The surface that this antibody Fv covered on neurotoxin LmNaTx34.2, from the scorpion Lychas mucronatus, ran across helical, strand and loop segments. It was rich in aromatic side chains, with a few aliphatic and charged ones among them.

Target sequence: DGYLMVRAGREKGCKIWCVINNEYCDKDCKLKGGNYGYCYFWKLACYCEGLPTSSPDIWTYEKNTCST

Starting design: VH: QVQLVESGGGVVRPGRSLRLSCAASGFTVRSNSMNWVRQAPGKGLEWVAYIYKYSSFTYYRDSVKGRFTISRDDSKNTLYLQMNSLRTEDTAVYYCARTYYEEINEYNDTIAMDVWGLGTTVTVSS VL: DIVMTQSPLSLSVTPGEPASISCRSSQSLKRPRPPNLLDWYLQKPGHSPQLLIYLGSNRFSGVPDRFSGSGSGTEYTLKISRVEAEDVGVYYCMQMMQLPLTFGQGTKLEIK

The predicted pose of the binder on its target:
């Protein structure tokens, strides 16, 4: 489980941004093999259940390359 | 200790503007998520606006979107609510409130709206 | 928007007796982390709201242990084991699951 990470582009290495769109986070989570995704607006990020922390799609402090 | 004090309320006619202030002590407004909540006379609590910690990201209830602006001045440790195009239904006591946040680990958080101001009264009447 | 429905809306209690207030949400407030995104507040007459319970069941600092919160998902309960005169006021639940944040209608507690 963990926050979904942007894999490419300007925001590479950042958490996927989210304020209100739970459906977006859920679709993205499931496309990557997770079970359930939602918007955790207190951190402005998509959270995904059903993916291991080692997944390349899961953000961690060690993987962080976010410049913002 | 930790305190929030609102000011800037008053009596105004519909269509006019007011700016509410919320002075914080014992913590910094910049590093906390902050809210405005209002209470019409004899009614319940109604959330109005939110400003995210460390950024200018904001969110508003639909009925005030485009008319109200939440902001902060970090040098004065003060939260603001600019209220434009006021309507009679905006009549209320306005509270500012802090959302306490403590990261237990990168996945677990403690979250509570724990500090409330004293309130300031806004009356919009023709 | 998530609708929060409190019952009862008014409650009259003899001092020393228990009180129970329920709060139902139109959508689940349960997330794995953190779970049960719901606060309870007391607004005493003439005062601003004060936090009693956060995350469904955690007592806020300084809140007497006669107050307890329970529930999960869509149904939550605030209990006062022995009501005292200082407990008079209006109790609100509030969800923090999604924006806009929303409160229940309030439950007015009075002493008989």
């Amino acid at each position: 489980d963990g926050y979904l990470m942007v894999r490419a582009g300007r925001e590479k290495g950042c958490k996927i941004w989210c304020v209100i769109n739970n459906e977006y986070c859920d679709k993205d989570c499931k496309l990557k093999g997770g079970n359930y995704g939602y918007c955790y607006f207190w951190k402005l990020a998509c959270y995904c259940e059903g993916l291991p922390t080692s997944s390349p799609d899961i953000w961690t402090y060690e993987k962080n390359t976010c410049s913002t | 200790q930790v305190q929030l004090v609102e000011s800037g309320g008053g009596v105004v006619r519909p269509g006019r503007s007011l700016r509410l202030s919320c002075a914080a002590s014992g913590f910094t407004v910049r590093s906390n998520s902050m809210n405005w909540v209002r209470q019409a006379p004899g009614k319940g609590l109604e959330w109005v606006a939110y400003i995210y910690k460390y950024s200018s990201f904001t969110y508003y209830r639909d009925s005030v979107k485009g008319r109200f602006t939440i902001s902060r001045d970090d040098s004065k440790n003060t939260l603001y609510l600019q209220m434009n195009s006021l309507r009679t239904e905006d009549t209320a006591v306005y509270y500012c409130a802090r959302t306490y946040y403590e990261e237990i680990n990168e996945y677990n958080d403690t979250i509570a709206m724990d500090v409330w101001g004293l309130g300031t009264t806004v009356t919009v009447s023709s | 928007d998530i609708v929060m429905t409190q019952s009862p809306l008014s409650l009259s209690v003899t001092p020393g007796e228990p009180a129970s207030i329920s709060c139902r949400s139109s959508q689940s407030l349960k997330r794995p982390r953190p779970p049960n995104l719901l606060d309870w507040y007391l607004q005493k007459p003439g005062h601003s709201p004060q936090l009693l319970i956060y995350l469904g069941s955690n007592r806020f600092s300084g809140v007497p242990d006669r107050f307890s919160g329970s529930g999960s998902g869509t149904e939550y309960t605030l209990k006062i084991s022995r009501v005292e005169a200082e407990d008079v006021g209006v109790y609100y639940c509030m969800q923090m699951m999604q924006l806009p944040l929303t409160f229940g209608q309030g439950t007015k507690l009075e002493i008989k």

Residues are numbered sequentially along each chain, without an antibody numbering scheme. All structures and binding effects described here were inferred by computation, and none was observed in an experiment.

In the starting complex, target W42 lay among heavy-chain Y50, T99 and I111 and light-chain M96 and L101. The first light-chain loop rested on target Y36, Y38 and Y40, and heavy-chain E103 formed a salt bridge with target K43. Each candidate was made from, and compared with, the best design so far, called the incumbent.

The first candidate carried four heavy-chain swaps: R to S at position 30, T to S at 58, Y to F at 100 and N to D at 105. Per the model, they probably left affinity about the same. None of these positions had a steady contact with the target before or after, which likely explained the tolerance. The starting design remained the incumbent.

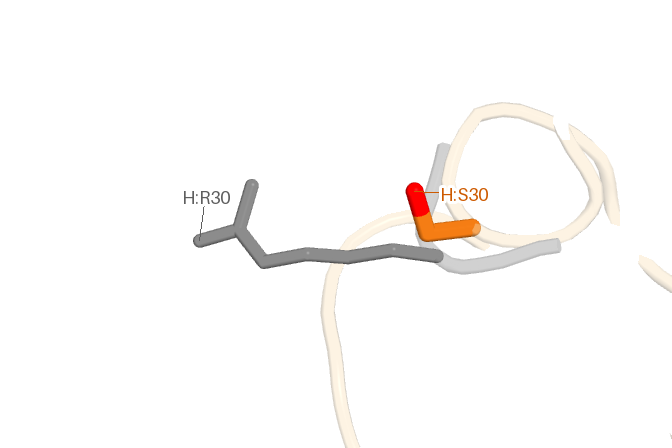
Heavy-chain R to S at position 30, with the old side chain gray and the new one orange; target residues, blue in other close-ups, are too distant to appear. Dashes in these pictures mark polar contacts in a single prediction; some don't hold up in repeat predictions, and the text doesn't count them.

The next candidate swapped heavy-chain Y to L at position 107, with light-chain R to V at 31 and Q to F at 98. Following these swaps, predicted binding was about as strong as before. Light-chain V31 still lay against target Y38 but could not supply arginine's hydrogen bond to Y36, and the other new side chains only grazed the toxin. The swaps were not kept.

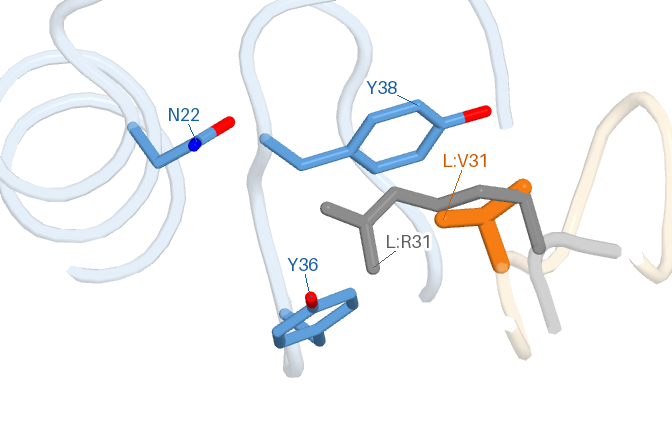
Light-chain R to V at position 31, beside target N22, Y36 and Y38.

With a lone light-chain swap, L to I at position 99, the binder's hold was expected to loosen. The leucine had rested on target F41 from the third light-chain loop. Isoleucine branches closer to the backbone and can fit differently, but the candidate had no reliably modelled complex, so the cause remained unclear. The incumbent stood.

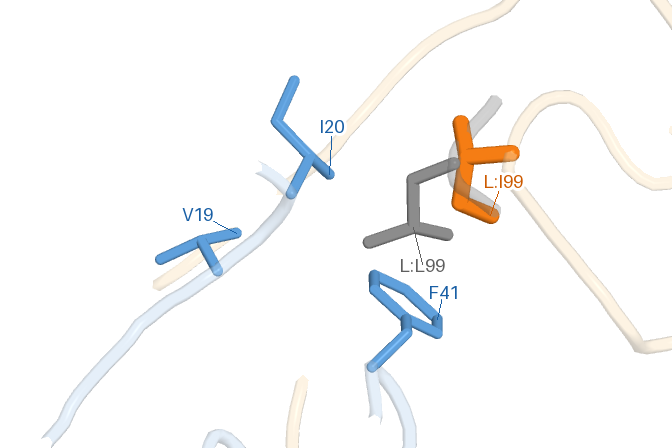
Light-chain L to I at position 99, near target V19, I20 and F41.

Swapping heavy-chain I to F at position 111 rendered the candidate a weaker predicted binder than the incumbent. The isoleucine had fitted against target Y40 and W42. A rigid ring may have been too bulky there, although the new complex was too uncertain to show it. Isoleucine stayed.

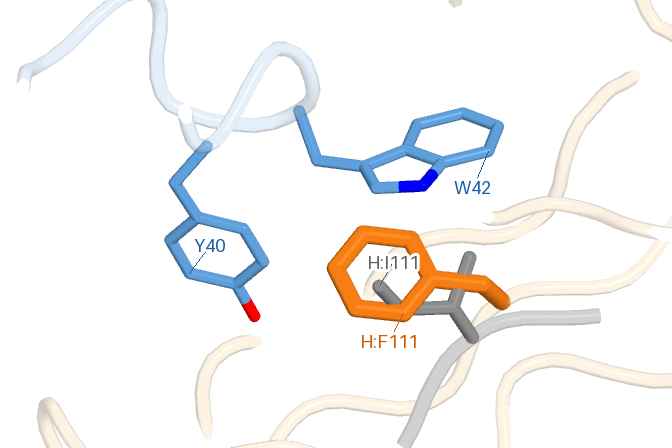
Heavy-chain I to F at position 111, beside target Y40 and W42.

Another candidate combined heavy-chain E to W at position 106 with light-chain R to M at 33 and L to M at 101. The model indicated that affinity probably fell. Light-chain R33 had made a backbone hydrogen bond to target Y38, and light-chain L101 had touched target W42. Without a trustworthy placement of the binder, no single swap could be blamed, and all were dropped.

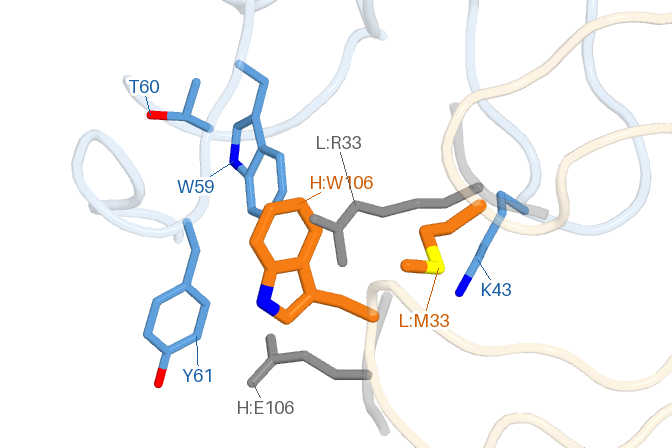
Heavy-chain E to W at position 106 and light-chain R to M at 33, with the old binder overlaid on the new pose near target K43, W59 and Y61.

Next came heavy-chain Y to R at position 52 and Y to G at 54, with light-chain P to H at 34 and L to F at 101. After these swaps, the modelled binder bound more strongly, and it became the incumbent. Heavy-chain R52 preserved the contact with target L44 and added a hydrogen bond to the W42 backbone, while heavy-chain position 54 stayed out of steady contact. Where proline had met only target Y40, light-chain H34 lay against target Y38, Y40 and Y47 and hydrogen-bonded to Y38, as suits a polar ring among tyrosines. Light-chain F101 reached target F41 as well as W42. Any of these additions could have contributed.

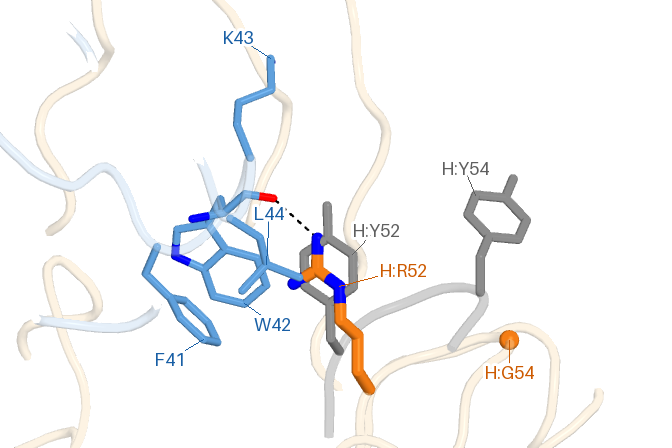
Heavy-chain Y to R at position 52 and Y to G at 54, near target F41, W42, K43 and L44.

With heavy-chain S to H at position 33 and T to I at 99, plus light-chain L to I at 99, the hold was predicted to tighten. Heavy-chain H33 pressed against target W42, which serine had scarcely reached, and heavy-chain I99 offered the same ring a more hydrophobic neighbor. Light-chain I99 kept the contact with target F41. Since that swap had fared worse alone in the starting design, the gain plausibly came from the heavy chain, though the background had changed too. This candidate became the incumbent.

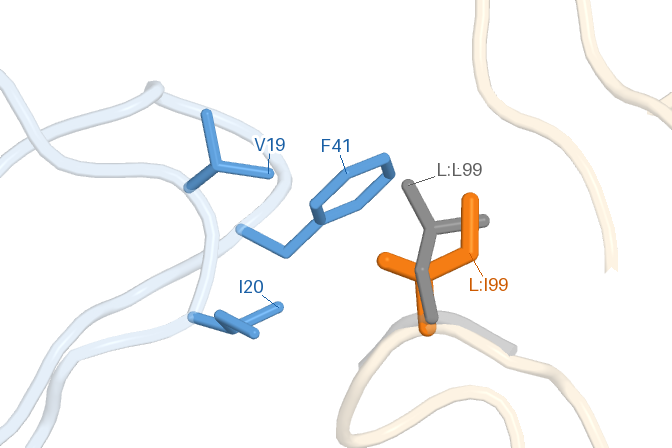
Light-chain L to I at position 99, shown with target V19, I20 and F41.

Heavy-chain H to D at position 33 and R to Y at 52, together with light-chain R to K at 33, made for a far weaker computed binder. Heavy-chain D33 hardly reached target W42, and heavy-chain Y52 lacked the hydrogen bond to that residue's backbone. Heavy-chain D109 also lost its bond to target Y40. Light-chain K33 preserved a salt bridge that arginine had by then formed with target D1, so the heavy-chain swaps seemed the likelier cause. None was kept.

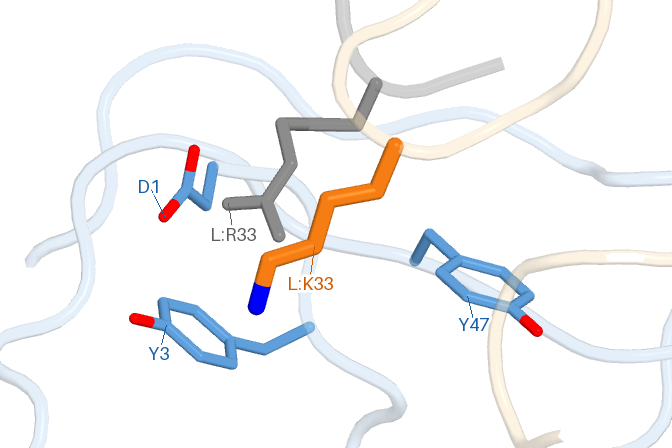
Light-chain R to K at position 33, near target D1, Y3 and Y47.

A single heavy-chain swap, H to Y at position 33, probably lowered affinity, according to the model. Tyrosine still touched target W42, but the hydrogen bonds from heavy-chain R52 to target W42 and from heavy-chain D109 to target Y40 disappeared. The larger ring may have unsettled the surrounding fit, despite new contacts elsewhere. Histidine stayed.

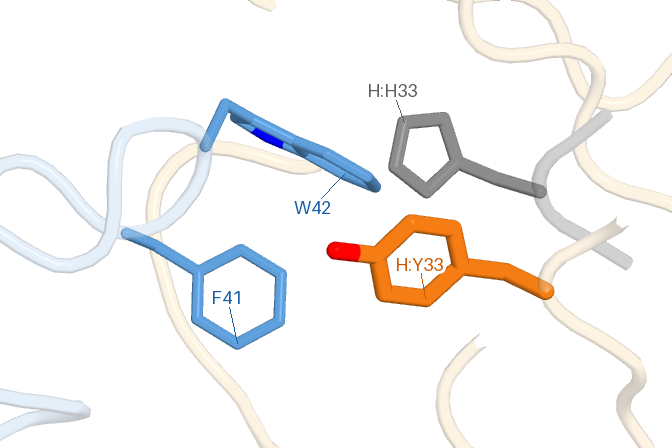
Heavy-chain H to Y at position 33, beside target F41 and W42.

Following heavy-chain E to I at position 103 and E to L at 106, with light-chain R to Q at 31 and M to V at 96, computed binding was about as strong as before. Heavy-chain I103 traded a salt bridge with target K43 for packing, and heavy-chain L106 let go of target W59 and Y61. Light-chain V96 kept only its backbone bond to target W42, while light-chain Q31 gained one to the backbone of target C39. Gains and losses may have cancelled, and the incumbent remained.

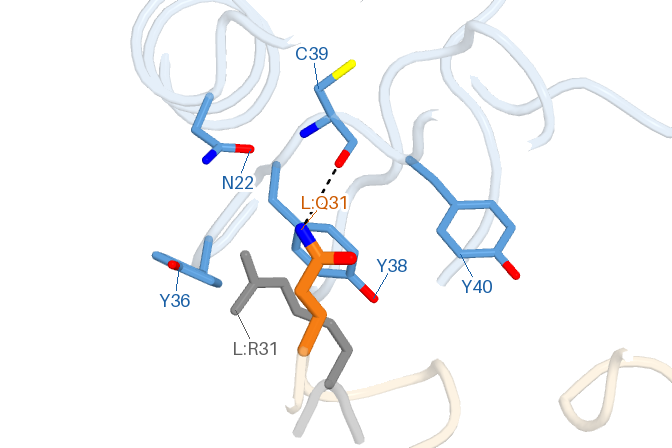
Light-chain R to Q at position 31, near target Y36, Y38, C39 and Y40.

With heavy-chain Y to Q at position 101 and E to Q at 106, and light-chain I to Y at 99, the grip was expected to slacken. Heavy-chain Q101 bonded to the backbone of target W42 but gave up tyrosine's packing there, and heavy-chain R52 and D109 lost their hydrogen bonds. Light-chain Y99 reached target I20 as well as F41, apparently without making up the difference. The candidate was set aside.

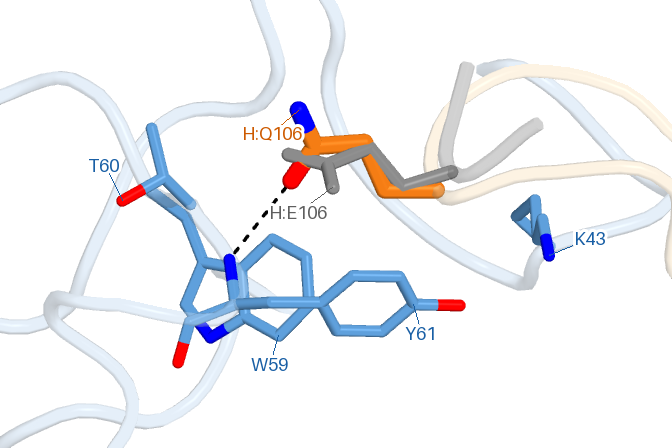
Heavy-chain E to Q at position 106, near target K43, W59 and Y61.

Heavy-chain Y to R at position 101 and E to Y at 106, with light-chain H to F at 34 and F to K at 101, left the binder less potent in prediction. Heavy-chain R101 brought a positive charge close to target K43. Light-chain F34 lay among the target tyrosines without histidine's hydrogen bonds, and light-chain K101 lost target F41. Repulsion and lost contacts were both plausible costs, and the incumbent stood.

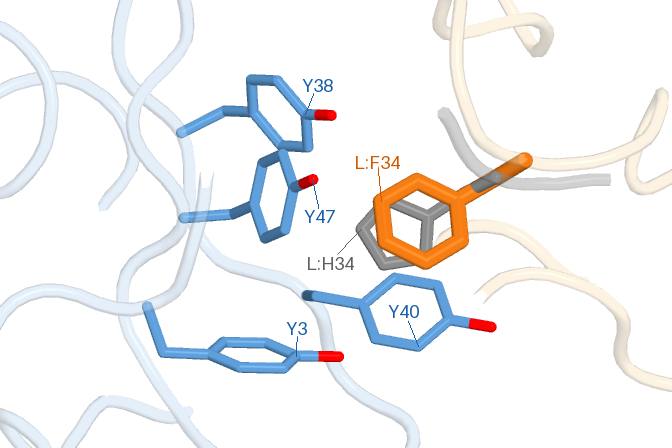
Light-chain H to F at position 34, among target Y3, Y38, Y40 and Y47.

Within the third heavy-chain loop, a candidate swapped E to D at position 106, Y to V at 107 and D to M at 109. Per the model, this probably reduced affinity. Methionine could touch target Y40 but could reproduce neither aspartate's hydrogen bond to it nor its salt bridge with target K43. The smaller valine lost target G2 and Y3, and light-chain H34 came away from target Y38 and Y47. The loop was left as it had been.

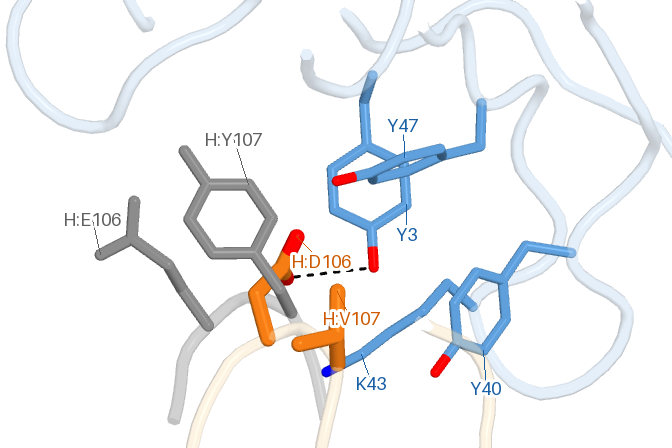
Heavy-chain E to D at position 106 and Y to V at 107, with the old binder overlaid on the new pose near target Y3, Y40, K43 and Y47.

After heavy-chain H to V at position 33, R to M at 52 and N to Q at 105, plus light-chain I to Y at 99, predicted binding was far weaker. Heavy-chain M52, whose side chain cannot donate a hydrogen bond, lost both the target W42 backbone and L44. The binder shifted on the toxin, and heavy-chain D109 lost its bond to target Y40. Removing the arginine had again accompanied a large decline, though again alongside other swaps. The incumbent was retained.

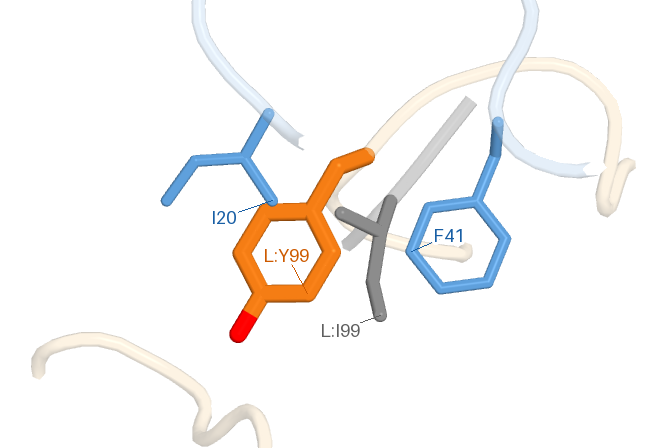
Light-chain I to Y at position 99, with the old binder overlaid on the new pose beside target I20 and F41.

With heavy-chain H to D at position 33, and light-chain R to K at 33 and M to L at 96, the modelled hold stayed about the same. The aspartate only brushed target W42 and the lysine lost target D1, while the leucine preserved methionine's contacts with W42. The first two swaps had also appeared in the far weaker candidate bearing heavy-chain Y52, which further implicated the loss of arginine there. The incumbent did not change.

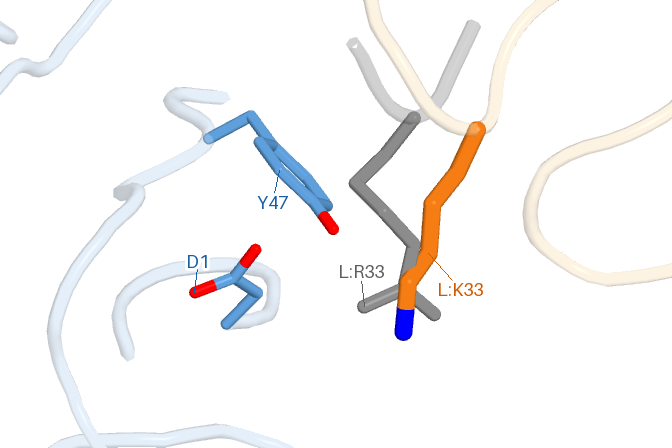
Light-chain R to K at position 33, beside target D1 and Y47.

Heavy-chain H to F at position 33 and N to E at 105, with light-chain P to E at 32, yielded a less potent predicted binder. The phenylalanine still met target W42. Light-chain E32, however, placed a negative charge near target D1 and E49, where proline had rested against E49, and nearby light-chain H34 lost its bond to target Y38. Repulsion was a reasonable, if unisolated, explanation. The swaps were discarded.

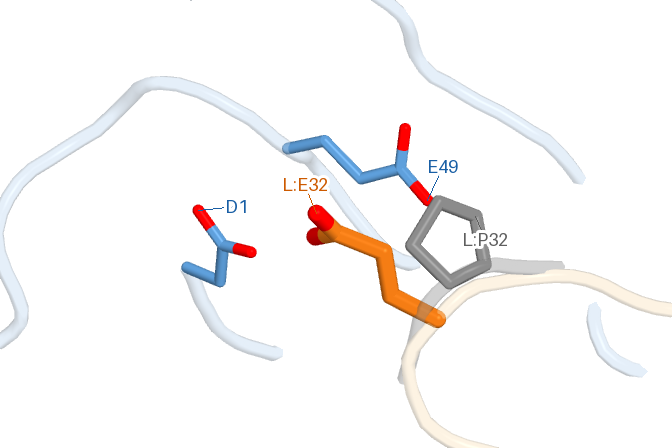
Light-chain P to E at position 32, near target D1 and E49.

Light-chain R to Q at position 31 then appeared alone, and by the model's estimate it probably raised affinity. In the incumbent, arginine had leaned only on target Y38. The shorter, neutral glutamine lay against both Y36 and Y38 and hydrogen-bonded to Y36, and neighboring light-chain P32 settled onto the same rings. The other swaps may have masked this benefit when it was tried in combination. This candidate became the incumbent.

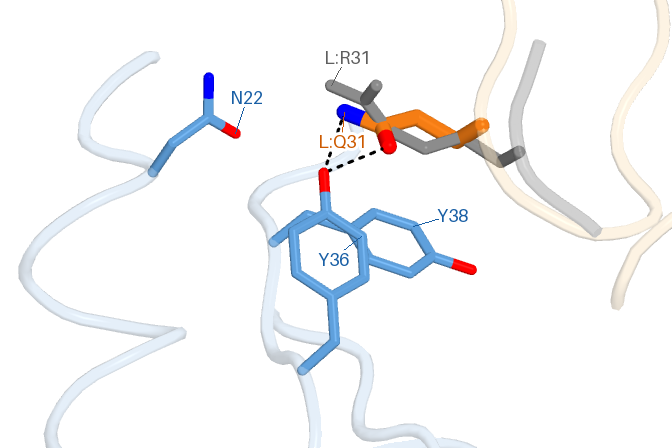
Light-chain R to Q at position 31, beside target N22, Y36 and Y38.

Following light-chain L to M at position 37, the binder was computed to bind more weakly. Methionine kept leucine's contact with target Y40 and also reached W42. However, heavy-chain Y50 lost target W42, heavy-chain F57 lost target F41, and light-chain R33 lost a salt bridge with target E49. The longer side chain may have crowded an already occupied site, and leucine stayed.

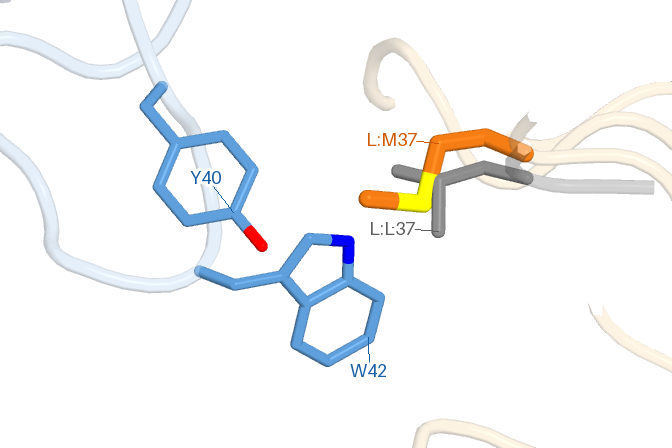
Light-chain L to M at position 37, beside target Y40 and W42.

The best design overall was therefore the incumbent carrying heavy-chain H33, R52, G54 and I99 and light-chain Q31, H34, I99 and F101. Its predicted binding was far better than that of the start, and its interface was modelled with confidence.

Final design: VH: QVQLVESGGGVVRPGRSLRLSCAASGFTVRSNHMNWVRQAPGKGLEWVAYIRKGSSFTYYRDSVKGRFTISRDDSKNTLYLQMNSLRTEDTAVYYCARIYYEEINEYNDTIAMDVWGLGTTVTVSS VL: DIVMTQSPLSLSVTPGEPASISCRSSQSLKQPRHPNLLDWYLQKPGHSPQLLIYLGSNRFSGVPDRFSGSGSGTEYTLKISRVEAEDVGVYYCMQMMQIPFTFGQGTKLEIK

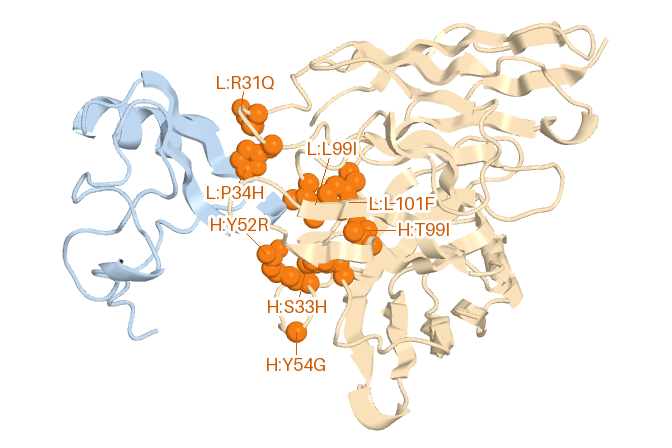
The whole final complex, with the target pale blue, the binder pale orange and side chains that differ from the start as orange spheres.

Against this target, the predictions favor a close, largely hydrophobic enclosure of W42 and F41. Heavy-chain H33, Y50, F57, I99, Y101 and I111 supplied it, along with light-chain M96, I99 and F101. They also favor polar anchors around that enclosure, chiefly a long hydrogen-bond donor, arginine, at heavy-chain position 52 for the target W42 backbone, and aspartate at heavy-chain position 109 for target Y40, although neither position was varied alone. Over target Y36, Y38 and Y47, they favor side chains that both pack and hydrogen-bond, as light-chain Q31 and H34 did.

The predictions argue against extra bulk or reach beside target W42 at heavy-chain positions 33 and 111 and light-chain position 37. More tentatively, they argue against positive charge near target K43 and negative charge near target D1 and E49. Throughout, they favor new contacts that leave the main hydrogen bonds and surrounding packing in place.